# Mutants of a minibinder against the head-tail adaptor

The target is the head-tail adaptor from Actinomycetes.

Target sequence: MGIPAWLLRHEITVEPYEGSGANGPIYGDARTVRCFLDEGRTAVRNSEGREVTAEAVAYCPLDAGIGTEDRVTALGRESRVLTVKRRDGGGLPTPDHLEVALQ

Starting binder sequence: HRLSARSKRDNRAFIRVILTRFEELAAEGDPDEDEMLDLLRIFLVDVRFLREQPNVRVDHDGIIRTLRRRVRQRDVSDVDEVRRQFRAVIDAL

Predicted complex (target, then binder):
Amino acid sequence: MGIPAWLLRHEITVEPYEGSGANGPIYGDARTVRCFLDEGRTAVRNSEGREVTAEAVAYCPLDAGIGTEDRVTALGRESRVLTVKRRDGGGLPTPDHLEVALQ
Amino acid sequence: HRLSARSKRDNRAFIRVILTRFEELAAEGDPDEDEMLDLLRIFLVDVRFLREQPNVRVDHDGIIRTLRRRVRQRDVSDVDEVRRQFRAVIDAL
Repeated sequence: MGIPAWLLRHEITVEPYEGSGANGPIYGDARTVRCFLDEGRTAVRNSEGREVTAEAVAYCPLDAGIGTEDRVTALGRESRVLTVKRRDGGGLPTPDHLEVALQ
Repeated sequence: HRLSARSKRDNRAFIRVILTRFEELAAEGDPDEDEMLDLLRIFLVDVRFLREQPNVRVDHDGIIRTLRRRVRQRDVSDVDEVRRQFRAVIDAL
């Protein structure tokens, strides 16, 4: 099972990272994603196993299509996706989601 | 807005799923503590949502305070206390 719709009370704007150009990152078209947003500094582990500090975590549907380095606007603040973790319980009935840590 | 009977039933089912997964992880020999903390955070968000509902009566603030402390301290111990908190919310729904 996924995160229930009644918990997906926040919206974030996601601009997918599409690589770097001569003038910095290149982003694709903005889209909205429903999530629940948990503000507050928290330690998360990145893909290299290092702890980094996130200023917020967005809990998104598994199919949200959010990747590392995407640009996210949440509650009027623009940030970068630090980590994305898939939590699906290995096929068990769990609140399946993407854990999206935001700078 | 007040939760309907259907919404209360759906919320009880969701909370039971979270608790079941938490207990399964806790029973493993080398549990994924980051996943356990993530489940506590999801429960915390749900309790904050339920606090806004006038027809759900439980010690929301006490439960929130305890969960925030656990998350901050990365404390996944005392599974019986966690279960009692989950059940208190389920029983209030």

All structures and effects here are computed rather than measured, each effect reflecting how a structure prediction model scores the interface.

## The nonpolar faces of the binder's helices

The mutation Asp46Phe replaces an aspartate in binder helix 2 that rests against target Leu7. Predicted affinity is lower than for the starting design, which is kept. The mutant cannot be placed reliably on the target, so its contacts are unknown, but the ring may be too bulky for this spot.

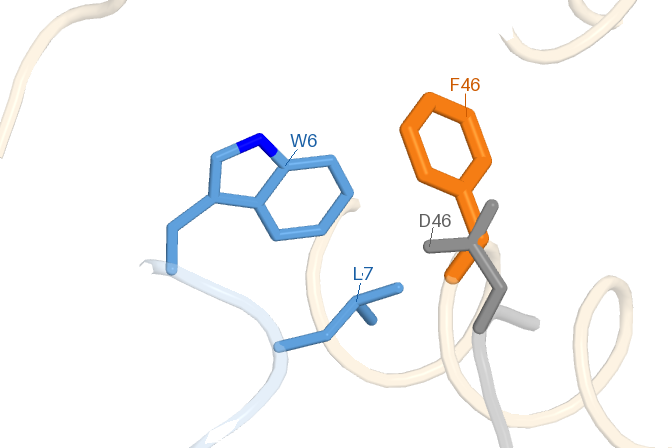
Binder Asp46Phe, with the old side chain in gray, the new one in orange, and target Trp6 and Leu7 in blue. These views use one predicted model apiece and draw its polar contacts as dashes; the discussion ignores those that don't recur across predictions.

Val45Pro alters the neighboring binder residue, which lies against target Phe36. This mutant scores far below the starting design and has no dependable binding pose. Proline lacks a backbone amide hydrogen, so it probably distorts helix 2.

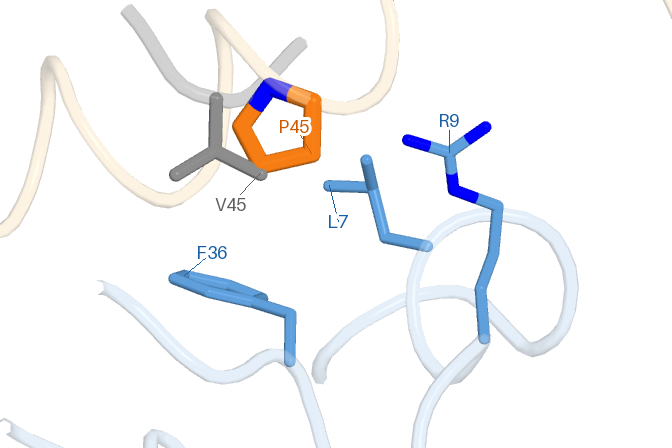
Val45Pro overlaid on the earlier pose, with target Leu7, Arg9 and Phe36.

In binder helix 1, Phe14Leu removes a ring that contacts target Met1, Pro4, Trp6, Leu7 and Pro95. Predicted affinity decreases sharply, and the binder's placement becomes uncertain. Leucine is also hydrophobic, but is likely too small to span the target's N-terminal segment and its Pro95 loop.

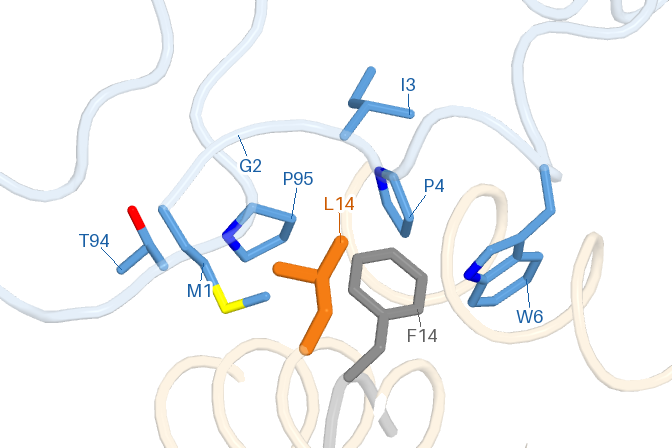
Phe14Leu overlaid on the earlier pose, with target Met1, Pro4, Trp6 and Pro95.

Val17Phe and Arg41Leu are made together. Binder Val17, in helix 1, touches target Met1 and Thr94, while Arg41, in helix 2, leans on target Tyr59. The double mutant is a poorer predicted binder than the starting design. No reliable pose emerges, and either crowding by the phenylalanine or loss of the long, charged arginine could be responsible.

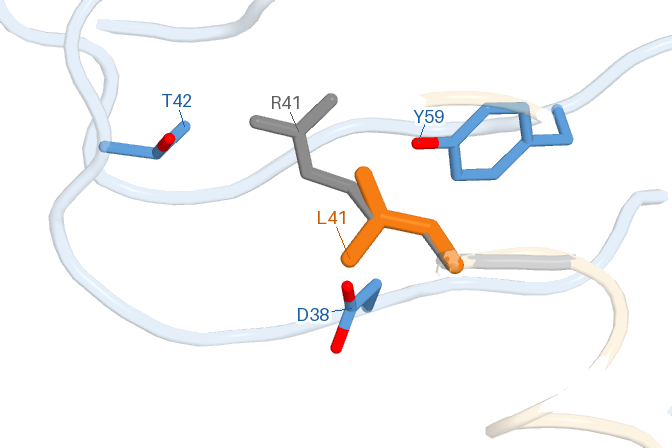
Arg41Leu overlaid on the earlier pose, with target Asp38, Thr42 and Tyr59.

## Around target Arg87, Pro95 and Tyr59

Asp34Ala removes a carboxylate early in binder helix 2 that only grazes target Arg87. Predicted affinity is much lower than for the starting design. The mutant has no trustworthy pose, and so slight a contact does not explain the drop. The aspartate may attract Arg87 at a distance or stabilize the start of its own helix.

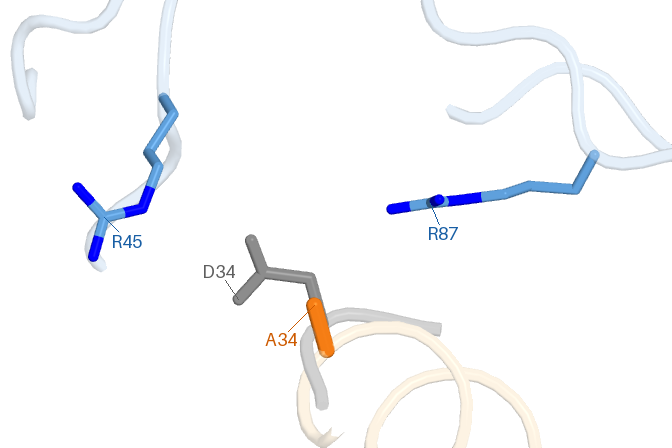
Asp34Ala overlaid on the earlier pose, with target Arg45 and Arg87.

The next mutant combines Ile18Arg and Phe49Tyr. Binder Ile18, in helix 1, just reaches target Pro95, and Phe49, in helix 2, sits against target Trp6 and Arg9. The pair scores far below the starting design, with no well-defined binding mode. Both mutations add polar groups that may be costly to bury, though their effects cannot be separated.

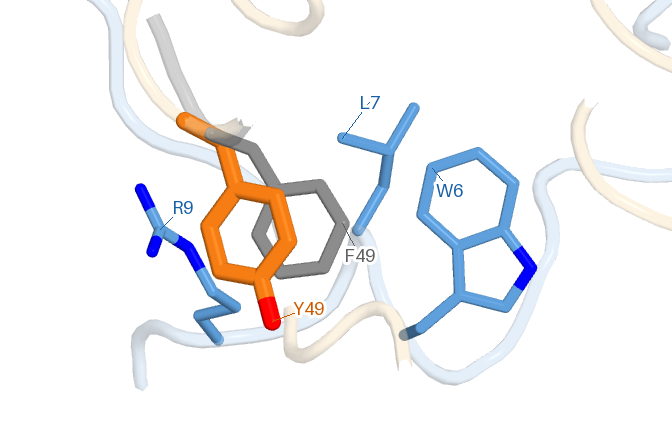
Phe49Tyr overlaid on the earlier pose, with target Trp6, Leu7 and Arg9.

Ile42His changes a residue of binder helix 2 nestled among target Phe36, Tyr59 and Pro95. The result is a much poorer predicted binder than the starting design. Its contacts cannot be assigned, but a polar imidazole plausibly suits these largely nonpolar rings less well than isoleucine does.

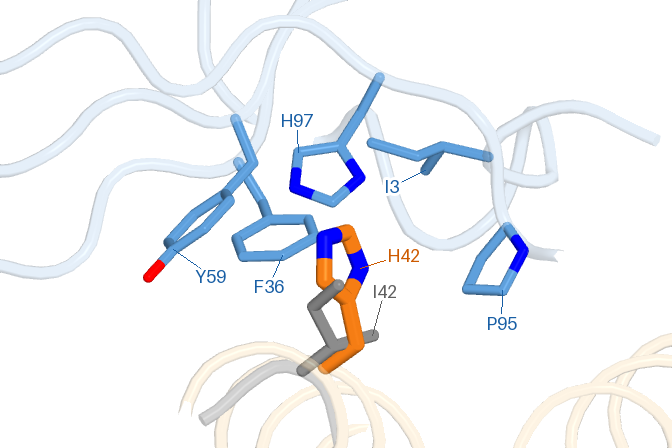
Ile42His overlaid on the earlier pose, with target Phe36, Tyr59 and Pro95.

Phe14Met and Ile18Tyr alter successive turns of binder helix 1, where Phe14 covers the target's N-terminal segment and Pro95, and Ile18 brushes that same proline. Predicted affinity decreases, so the starting design is still the best design so far. The pose is uncertain. Flexible methionine may be a poor substitute for a flat ring, or tyrosine may be too large for position 18.

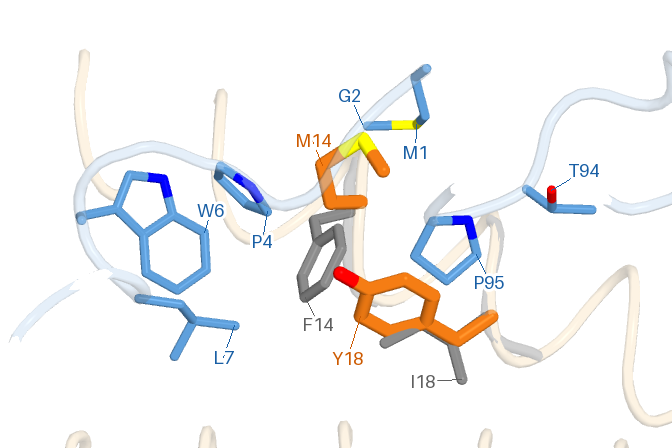
Phe14Met and Ile18Tyr overlaid on the earlier pose, with target Met1, Pro4, Trp6 and Pro95.

Asp38Ser replaces an aspartate in binder helix 2 that lies against target Tyr59, hydrogen bonds to it and to target His97, and sits near target Glu99. Predicted affinity increases, making this the best design so far. Ser38 contacts target Arg87, and binder Val45 gains contacts with target Leu7 and Tyr59.

There are apparent costs: binder Asp32 loses its salt bridge to target Arg87, binder Arg41 approaches that same positive charge, and binder Ile42 leaves target Phe36. Relief of the repulsion with Glu99 probably outweighs these and the lost hydrogen bonds.

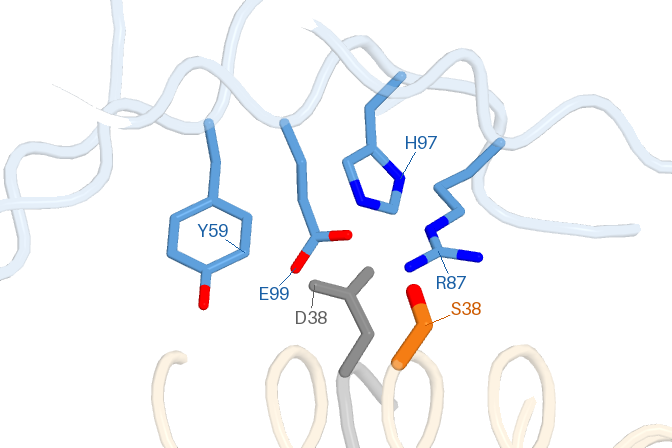
Binder Asp38Ser with target Tyr59, Arg87, His97 and Glu99.

## Along binder helix 1

With Ser38 carried forward, Phe14Tyr adds a hydroxyl to the binder ring that meets target Pro4, Trp6, Leu7 and Pro95. The mutant scores far below the best design so far and cannot be positioned with confidence. The hydroxyl may lack room or a hydrogen-bonding partner in these nonpolar surroundings.

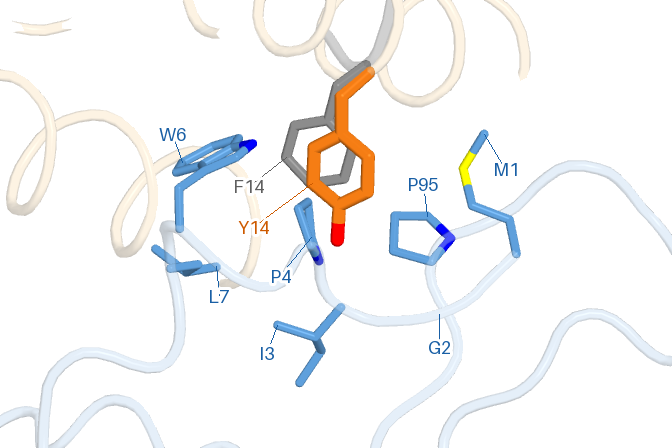
Phe14Tyr with target Pro4, Trp6, Leu7 and Pro95.

Ser7Gln lengthens a side chain in binder helix 1 that makes no consistent contact with the target. Predicted affinity is higher, and Gln7 joins Ser38 in the best design so far. The glutamine also lacks a steady partner, and binder Ile18 loses its contact with target Pro95, so the contacts do not account for the gain. Glutamine's greater helix propensity is one possible cause.

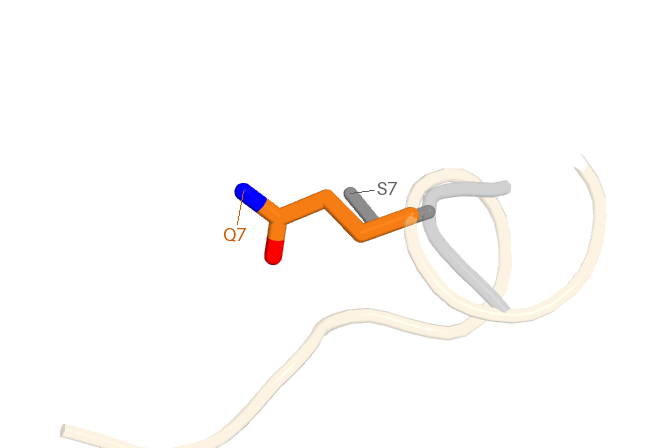
Ser7Gln, with no target residue near enough to be drawn.

## Around target Trp6, Arg9 and Phe36

Arg48Val and Glu52Arg change two charged residues in binder helix 2. Arg48 touches target Phe36 and forms a salt bridge with target Asp38, while Glu52 pairs with target Arg9. Predicted affinity is far lower than for the best design so far. Neither new residue engages the target steadily, although binder Ser38 gains a hydrogen bond to target Glu99 and binder Arg41 is no longer close to target Arg87. Losing the salt bridges is the likely cause, with each mutation's share unknown.

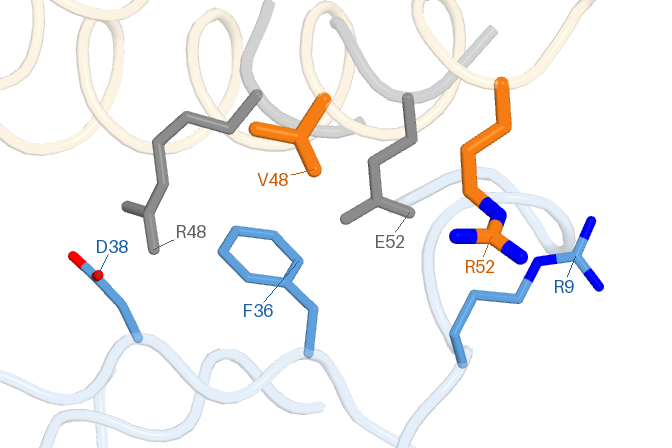
Arg48Val and Glu52Arg with target Arg9, Phe36 and Asp38.

Asn11Leu and Asp46Ile replace a polar residue on each of binder helices 1 and 2. Asn11 rests on target Trp6, and Asp46 hydrogen bonds to that tryptophan and touches target Leu7. This mutant scores above the best design so far, and both mutations are carried forward.

Leu11 stays against target Trp6, and Ile46 meets target Phe36. Binder Leu3 and Gln7 now reach Trp6 too, and binder Asp10 contacts target Pro4, while binder Phe14 leaves target Trp6 and Leu7, and binder Arg21 leaves target Thr94. Aliphatic side chains probably complement this aromatic patch, and isoleucine may fit at position 46 where phenylalanine is too large, but neither mutation can be credited alone.

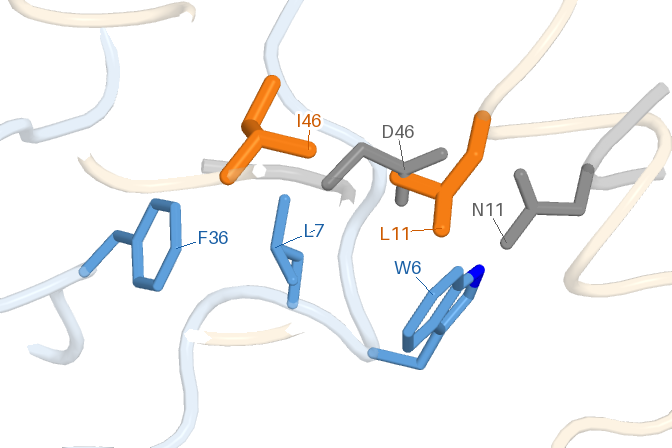
Asp46Ile and Asn11Leu with target Trp6, Leu7 and Phe36.

Phe49Arg replaces a binder ring that now contacts target Trp6, Leu7, Arg9 and Phe36. Predicted affinity decreases steeply. Arg49 still touches Phe36 and hydrogen bonds to target His10 and the backbone of Leu7, but it brings a positive charge close to Arg9. Elsewhere, binder Ile42 regains target Phe36 and binder Phe14 loses target Met1. The new hydrogen bonds seem unable to offset the repulsion and lost aromatic packing.

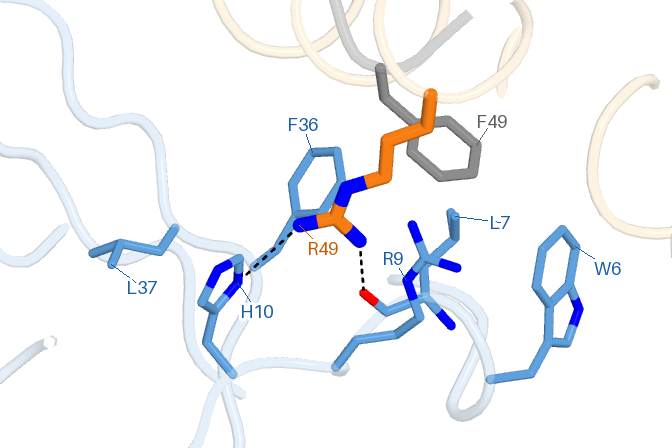
Phe49Arg with target Trp6, Leu7, Arg9, His10 and Phe36.

## The target's N-terminal segment and Pro95 loop

Phe14Leu is now made in the best design so far, where binder Phe14 contacts target Met1, Gly2, Ile3, Pro4 and Pro95. It again gives a much poorer predicted binder. Leu14 only skims target Pro4, Leu7 and Pro95, and binder Ala13 and Arg21 lose their contacts with target Met1 and Pro95, respectively. The ring appears both to fill this site and to keep its neighbors seated.

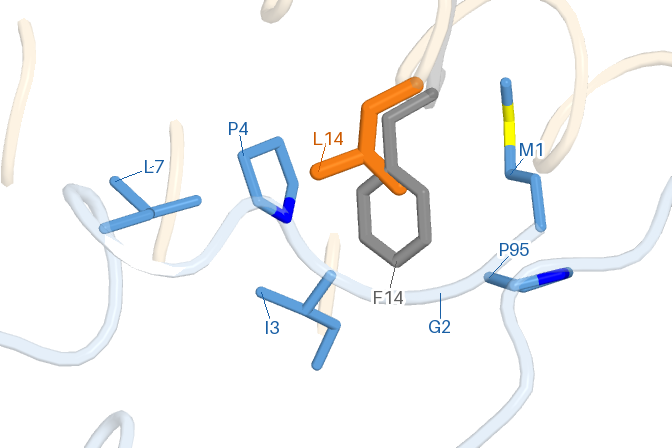
Phe14Leu with target Met1, Pro4, Leu7 and Pro95.

Phe49Leu makes the same substitution at the binder ring facing target Trp6, Leu7, Arg9 and Phe36. Relative to the best design so far, predicted affinity is lower. Leu49 retains only the Arg9 contact, while binder Leu11 picks up target Leu7. Leucine presumably covers too little of the patch, though its lack of charge may explain why it costs less than arginine.

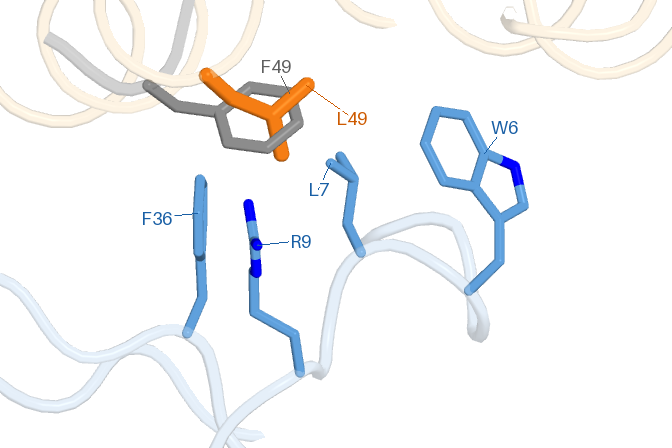
Phe49Leu with target Trp6, Leu7, Arg9 and Phe36.

Val17Leu enlarges a residue of binder helix 1 that lies against target Met1, Thr94 and Pro95. Predicted affinity is essentially unchanged, and valine is kept. Leu17 holds these contacts and adds target Pro93, and binder Ile42 reaches target Ile3. However, binder Ala13 leaves target Met1, and binder Glu52 loses its salt bridge to target Arg9, so gains and losses may cancel.

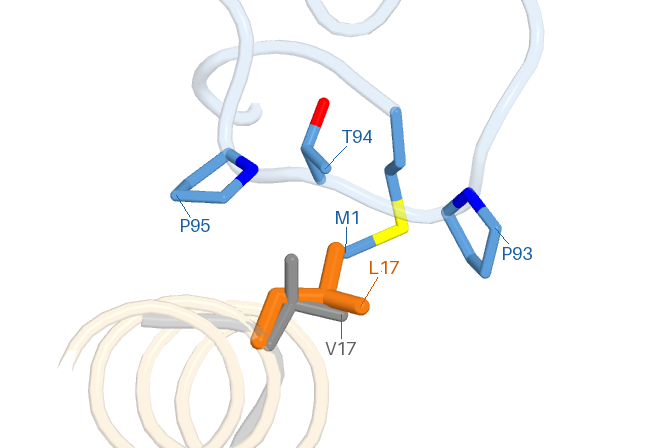
Val17Leu with target Met1, Pro93, Thr94 and Pro95.

## The interface as a whole

The best design overall carries Ser7Gln, Asn11Leu, Asp38Ser and Asp46Ile. Its predicted affinity is far higher than that of the starting design, and its interface is modelled with confidence.

Final binder sequence: HRLSARQKRDLRAFIRVILTRFEELAAEGDPDEDEMLSLLRIFLVIVRFLREQPNVRVDHDGIIRTLRRRVRQRDVSDVDEVRRQFRAVIDAL

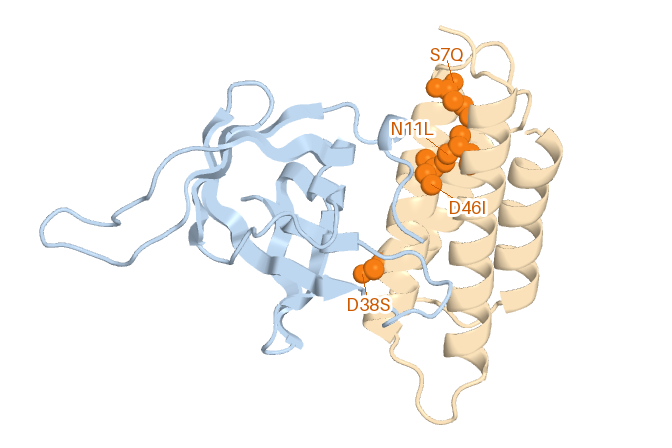
The final complex, with the target in pale blue, the binder in pale orange, and side chains that differ from the start as orange spheres.

The predictions favor two binder helices that each present a phenylalanine: Phe14 between the target's N-terminus and Pro95, and Phe49 against target Trp6, Leu7, Arg9 and Phe36. Around them, aliphatic side chains are favored, namely Ile42 and Val45 near target Tyr59, valine or leucine at position 17, and Leu11 and Ile46, which are tested only as a pair.

Among the binder's polar positions, the predictions favor keeping Arg48 and Glu52 opposite target Asp38 and Arg9, with a small, neutral serine at position 38 near target Glu99. Binder Gln7 and Asp34 are also preferred, for less clear reasons. The changes to avoid are smaller or more polar replacements for either phenylalanine, histidine at position 42, proline within helix 2, a bulky ring at position 46, and like charges facing target Arg9 or Glu99.